Scientist: The binder covers a patch where a helix of the target, a glyoxalase-like domain-containing protein from Micrococcales, runs beside a strand. Nonpolar side chains lie there among acidic ones.

The target sequence is: MASVLAGLDHIQLPVTDLAASSAWYERLLGFRVLTDYGSSAMLRAEGGPDLMLWEAPGHSPMKLMVSGEERPVFFLRTTEIHALAERFAAEGVDVESFDDGGFALFLKFFDPDGTLLGLIQHAA

The starting minibinder is: SPEDEIRQADLKSYISNFKRFIRVAKRAIREKGPTPPRERFLRLLKKHLKALQENLAEVEARM

Modelled complex:
Amino acid sequence: MASVLAGLDHIQLPVTDLAASSAWYERLLGFRVLTDYGSSAMLRAEGGPDLMLWEAPGHSPMKLMVSGEERPVFFLRTTEIHALAERFAAEGVDVESFDDGGFALFLKFFDPDGTLLGLIQHAA
Amino acid sequence: SPEDEIRQADLKSYISNFKRFIRVAKRAIREKGPTPPRERFLRLLKKHLKALQENLAEVEARM
Repeated sequence: MASVLAGLDHIQLPVTDLAASSAWYERLLGFRVLTDYGSSAMLRAEGGPDLMLWEAPGHSPMKLMVSGEERPVFFLRTTEIHALAERFAAEGVDVESFDDGGFALFLKFFDPDGTLLGLIQHAA
Repeated sequence: SPEDEIRQADLKSYISNFKRFIRVAKRAIREKGPTPPRERFLRLLKKHLKALQENLAEVEARM
């Protein structure tokens, strides 16, 4: 039986400055702006669901708390995690951790509003 | 062993990468100034490099 869902369409995040965050996601992570709606923008990477940023001045960052520990709200898949780590070092991105889990490499970092995100590179 | 030789090569490659990341992070601090994120990531990179070097020494000791 075929699935009645075609997939996850997009993820949403609040940001305090839409133009600055859109530019940051483009420059640091390689997203591109598909559509600018004024108070929100839809961004796309090479794969996966789209990312919708909503301008919310003064809003606190989205947090995922599990048993008192903050976890990335979602993970972005990459085959270039070391190139991204080098870029993050050059650009001063706030990296929380960079770990080898055996089956994958994991890099956790904060966006400009303090939202914790992850990169995952699966072992070959 | 063949498994040890593969692991050794991987560790050497990772060590080379982390040394480069450290140079980039230090250059950013030198040219753009220290910030808490820059200093934190430099410390993280150094910690991982040390761990990789220790792992390599363990592999090479059993080869």

How do they meet?

Colleague: The binder's first helix lies against the target helix, from H82 to A90. Its second reaches target F88 and A89, the loop at D94 and V95, and the strand at S97 and F98. The binder has 63 residues, so all higher numbers belong to the target. Every structure and outcome here is computed from modelled interfaces, not measured. Each design is compared with the best so far, the reference.

Scientist: Does F41V sacrifice binding strength?

Colleague: Yes, predicted strength falls sharply. F41, on the binder's second helix, rests against target F88, A89 and V95. With valine there is no reliable pose, perhaps because it is too short to reach that nonpolar patch. F41 stays.

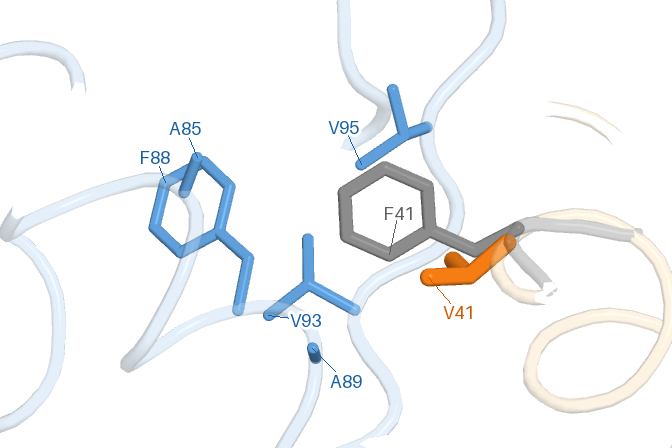
F41V laid onto the earlier pose near target F88, A89 and V95, with the old side chain gray, the new one orange and target residues blue. These views use one predicted model apiece and draw its polar contacts as dashes; only those that persist from model to model count as bonds in the text.

Scientist: Does F21I loosen the binder's hold?

Colleague: No, the predicted hold becomes much firmer. In the first helix, both side chains touch target H82, A85 and E86, so the contacts alone don't explain it. The smaller isoleucine may fit more comfortably against the target helix. This becomes the reference.

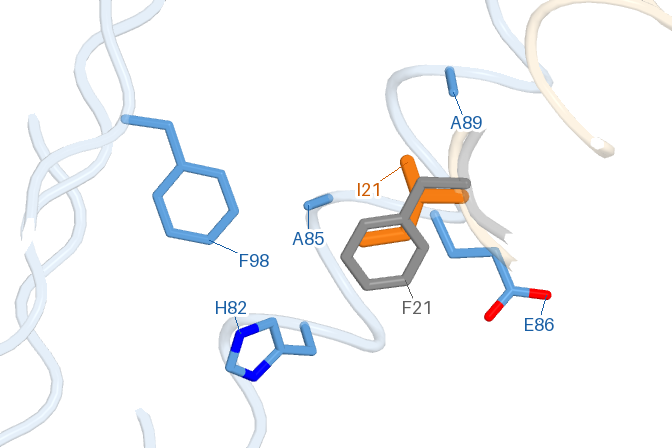
F21I beside target H82, A85 and E86.

Scientist: Is F18R affinity-enhancing, affinity-reducing or neutral?

Colleague: Affinity-enhancing, as modelled. This first-helix position keeps its contact with target F98. Elsewhere, binder Y14 and L52 now meet target D100, and binder H48 hydrogen-bonds to D99, suggesting that the binder settles better along the strand. R18 is carried forward.

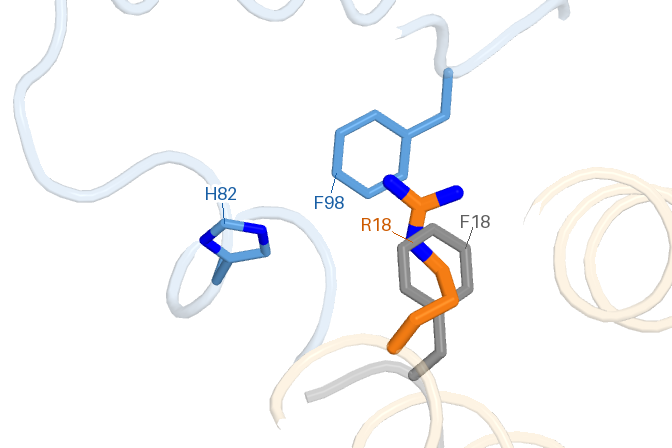
F18R beside target H82 and F98.

Scientist: With F41Y, should we expect an improvement?

Colleague: No, expect a steep decline. Phenylalanine contacts target F88, A89 and V95, whereas the tyrosine design cannot be placed with confidence. The added hydroxyl may be hard to accommodate in this particular design, and the mutation is dropped.

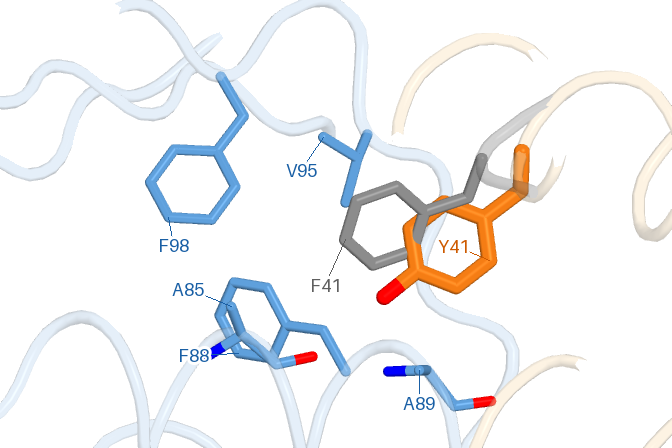
F41Y laid onto the earlier pose near target F88, A89 and V95.

Scientist: Briefly, how do V24N and P37N together change binding?

Colleague: They severely erode predicted binding. Binder V24 lies against E86, A89 and A90 on the target helix, while P37, on the binder's second helix, meets D94. The double mutant has no dependable pose. Polar amides may be poor substitutes for these nonpolar contacts, but neither mutation can be blamed separately, and neither is kept.

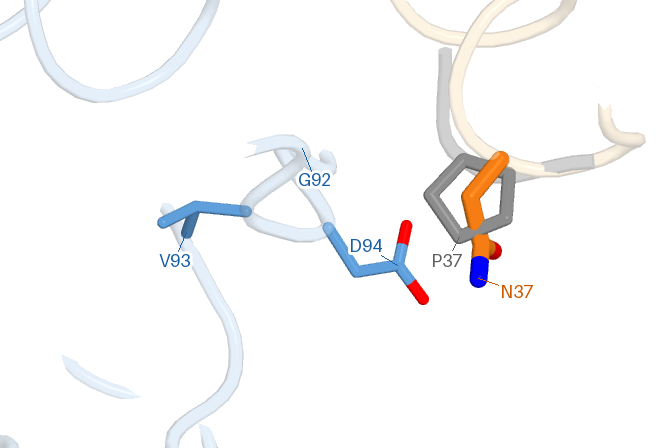
P37N laid onto the earlier pose near target G92, V93 and D94.

Scientist: Does L44I compromise binding relative to the reference?

Colleague: No, it is predicted to match it. On the second helix, leucine touches target S97 and F98, and isoleucine shifts to E96 and S97. The two isomers seem to cover the strand comparably. L44 remains.

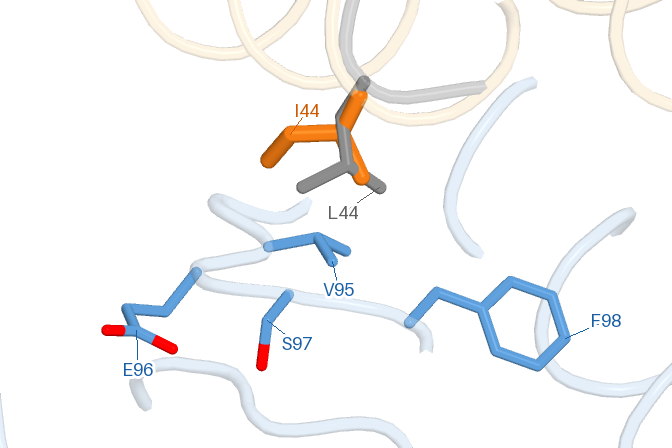
L44I beside target E96, S97 and F98.

Scientist: Do R18F and I21Q cost binding strength?

Colleague: Yes, the computed loss is large. Binder R18 touches target F98, and I21 touches H82, A85 and E86, but no convincing pose emerges for their replacements. R18F reverses a favorable mutation, and glutamine may bury a polar group against the target helix. Their shares are unresolved, and the reference stands.

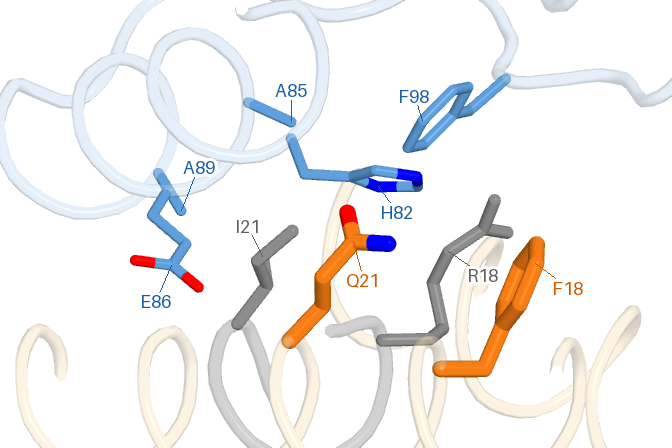
I21Q and R18F near target H82, A85, E86 and F98.

Scientist: Does D10S reduce how well the binder holds on?

Colleague: No, the modelled hold is essentially unaffected. D10, early in the first helix, only grazes target A123 and A124, and serine makes no lasting contact. There is apparently little to lose, and D10 stays.

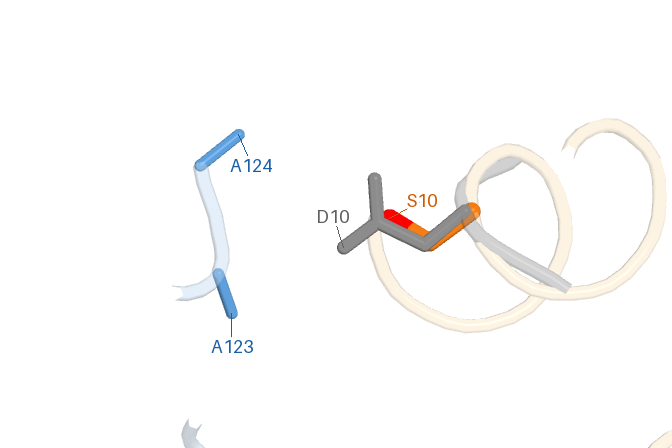
D10S near target A123 and A124.

Scientist: How would you classify N17R with R18L?

Colleague: Neutral for predicted affinity. Binder position 17 still touches target H82, and 18 still touches F98. Binder L45 gains contact with F98, and H48 trades its hydrogen bond to D99 for packing against D99 and D100. Meanwhile Y14 leaves D100 and L44 leaves S97. Gains and losses may cancel, and the pair is not adopted.

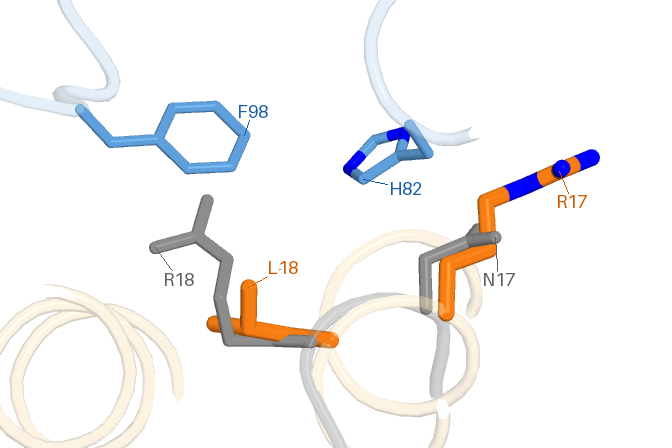
N17R and R18L beside target H82 and F98.

Scientist: Should we expect P37R to improve the binder?

Colleague: No, expect no meaningful change. Arginine keeps proline's contact with target D94 and adds a salt bridge to it. Binder R40 already pairs with that aspartate, so another positive charge may add little. P37 is retained.

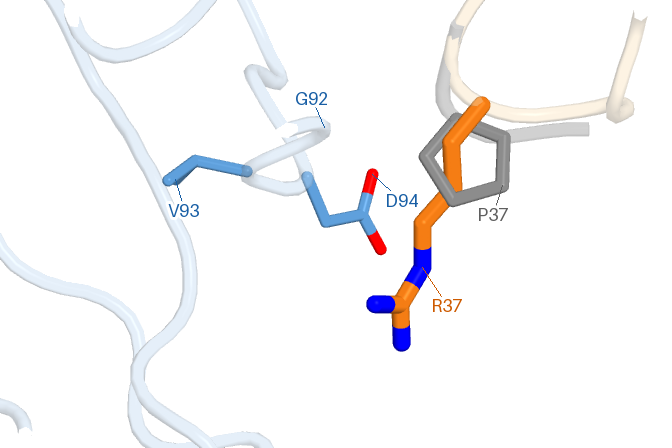
P37R beside target G92, V93 and D94.

Scientist: What do R7L and L44Y do?

Colleague: They greatly weaken predicted binding. In the first helix, R7 forms a salt bridge with target D100, while leucine finds no steady partner. Y44 keeps the contacts with target S97 and F98 and adds hydrogen bonds to the F98 backbone and D99. However, binder Y14 and I21 lose H82, and F41 lets go of F88. The lost charge, a shift caused by the bulky ring, or both may outweigh the new bonds. Neither mutation is kept.

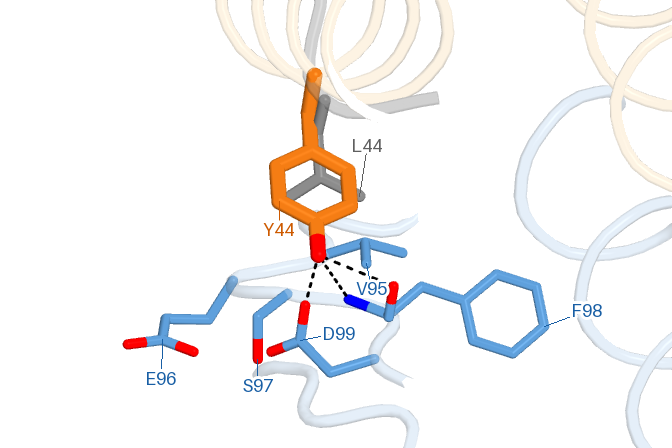
L44Y beside target S97, F98 and D99.

Scientist: Do R18T and R40K compromise binding against the reference?

Colleague: No, they are a predicted improvement. Threonine gives up arginine's contact with target F98 and just brushes H82, while lysine, on the second helix, preserves the salt bridge with D94. Binder D10 gains a hydrogen bond to the A124 backbone, F41 reaches A85 and L44 reaches E96, although Y14 loses D100 and H48 loses its bond to D99. Smaller side chains may let the helices reseat, but the credit belongs to the pair. Both enter the reference.

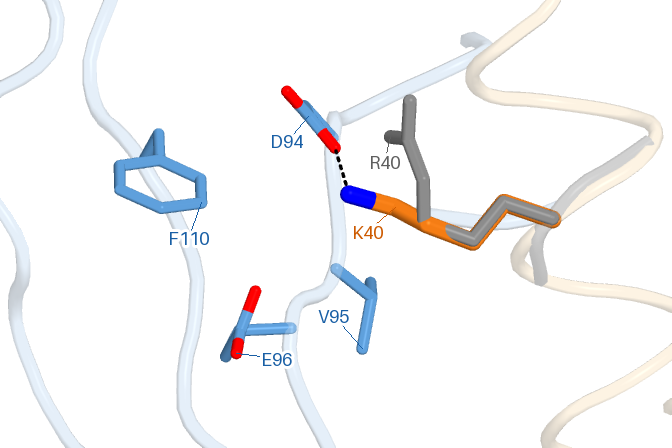
R40K beside target D94, V95 and E96.

Scientist: Is strength sacrificed with R38N and F41W?

Colleague: No, computed strength is preserved. Binder R38 only skims target A90, E91 and G92, and asparagine has no stable contact. Tryptophan keeps A85, A89 and V95, loses F88, reaches F98 and L107, and hydrogen-bonds to the A85 backbone. Binder L44 loses E96. The site appears to have room for a larger ring, but the reference is unchanged.

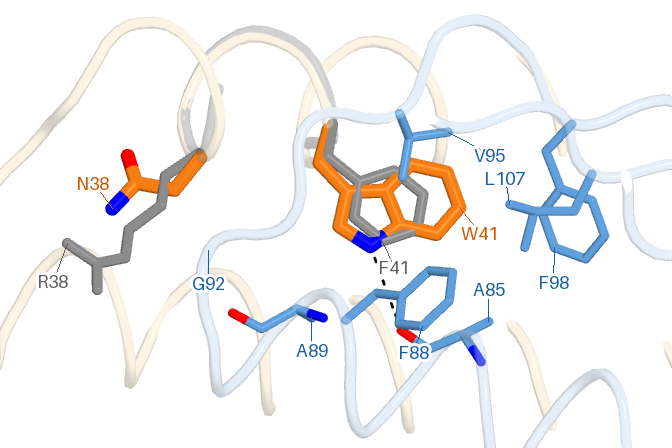
F41W and R38N near target A85, A89, G92, F98 and L107.

Scientist: Does F41M weaken the hold?

Colleague: No, the predicted hold is about the same. Methionine keeps target A89 and V95 but misses A85 and F88. Target E96 gains a salt bridge with binder K40 and loses contact with L44. A long, flexible nonpolar chain seems able to stand in for the ring, though F41 stays.

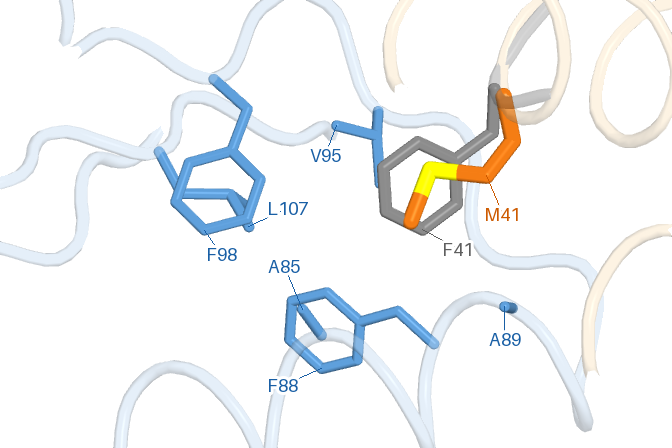
F41M among target A85, F88, A89 and V95.

Scientist: Which affinity class fits F41Y combined with L52A?

Colleague: Strongly affinity-reducing, by prediction. Tyrosine keeps target F88, A89 and V95 and swaps packing against A85 for a hydrogen bond to its backbone. Further along the second helix, alanine loses leucine's contact with target D100. Binder R38 gains G92 and K40 pairs with E96, but D10 loses its A124 bond and L44 loses V95 and E96. This design alone cannot separate the two mutations, and it is set aside.

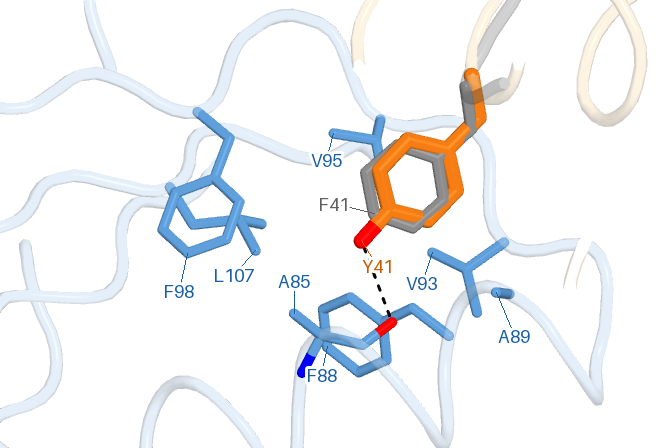
F41Y among target A85, F88, A89 and V95.

Scientist: If we introduce N17R alone, should the binder improve?

Colleague: No, expect much the same binding. Either side chain touches target H82, and binder D10 loses its hydrogen bond to A124. The longer, charged side chain finds no new partner, so it probably adds little. N17 remains.

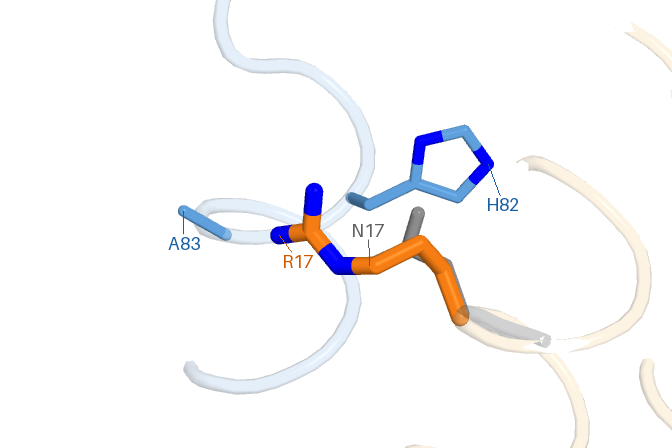
N17R beside target H82 and A83.

Scientist: How does F41Y alone change binding in the current reference?

Colleague: It leaves predicted binding about as it is. Tyrosine again keeps target F88, A89 and V95 and bonds to the A85 backbone, while binder K40 gains a salt bridge with E96. That points to L52A as the costly mutation in the earlier pair, at least alongside tyrosine. F41Y fares far worse without T18 and K40, so its effect seems to depend on the surrounding sequence. The reference keeps F41.

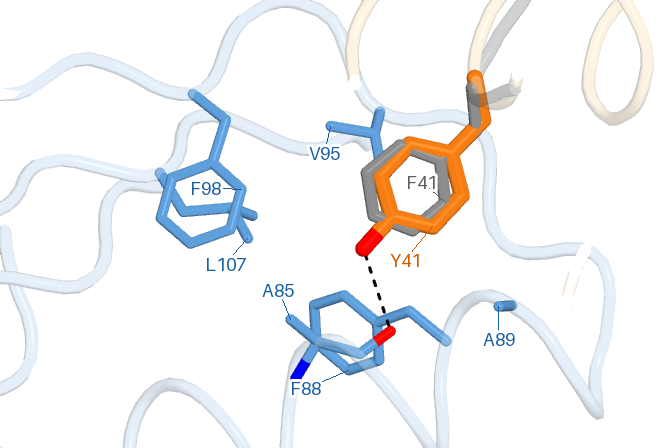
F41Y near target A85, F88, A89 and V95.

Scientist: Do R7K and H48D compromise binding?

Colleague: Yes, the predictions show a large drop. Lysine fails to keep arginine's salt bridge with target D100. On the second helix, H48 hydrogen-bonds to the target F98 backbone and lies against F98 and D99, whereas aspartate scarcely reaches F98. Binder D10 also loses A124, L44 loses E96 and L45 loses F98. The acidic strand plausibly repels aspartate, though either mutation could contribute. Both are dropped.

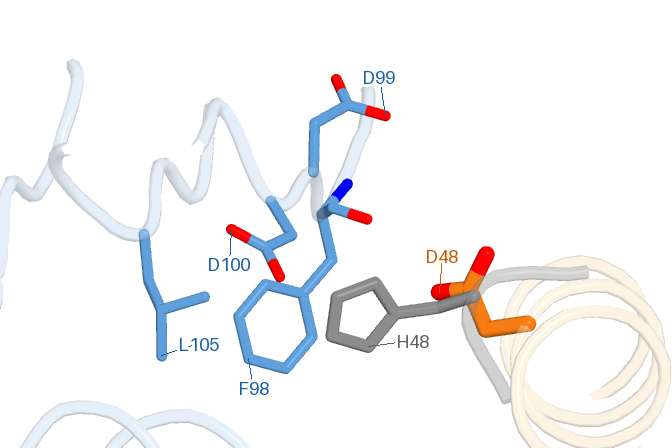
H48D beside target F98, D99 and D100.

Scientist: Which design ranks best overall?

Colleague: The one carrying F18T, F21I and R40K, which is predicted to bind far better than the start and has a confidently modelled interface.

Its sequence is: SPEDEIRQADLKSYISNTKRIIRVAKRAIREKGPTPPREKFLRLLKKHLKALQENLAEVEARM

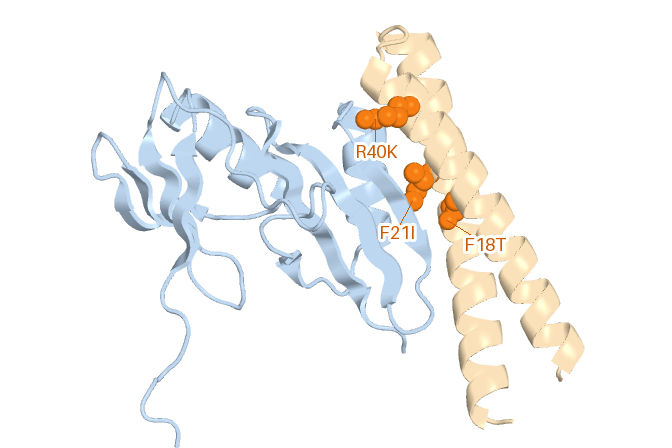
The whole final complex, with the target pale blue, the binder pale orange and the side chains that differ from the start as orange spheres.

Scientist: So what does this target want from a binder?

Colleague: The predictions favor a nonpolar center, with binder I21 and V24 against the target helix and position 41 against A85, F88, A89 and V95. Isoleucine suits 21 much better than phenylalanine does. Position 41 favors a sizeable hydrophobic side chain: phenylalanine or methionine serves, as does tryptophan alongside R38N, while tyrosine depends on context.

Along the strand, they favor leucine or isoleucine at binder position 44, H48 bonded to the target F98 backbone, and L52 against D100. Around these, binder R7, R20 and K40 pair with the target's acidic D100, E86 and D94.

They argue against valine at 41, phenylalanine at 18 and probably alanine at 52. Amides at 21, 24 and 37, tyrosine at 44, aspartate at 48 and replacements for R7 also look risky, though each appears only in a double mutant. An extra salt bridge or hydrogen bond does not by itself promise better predicted binding.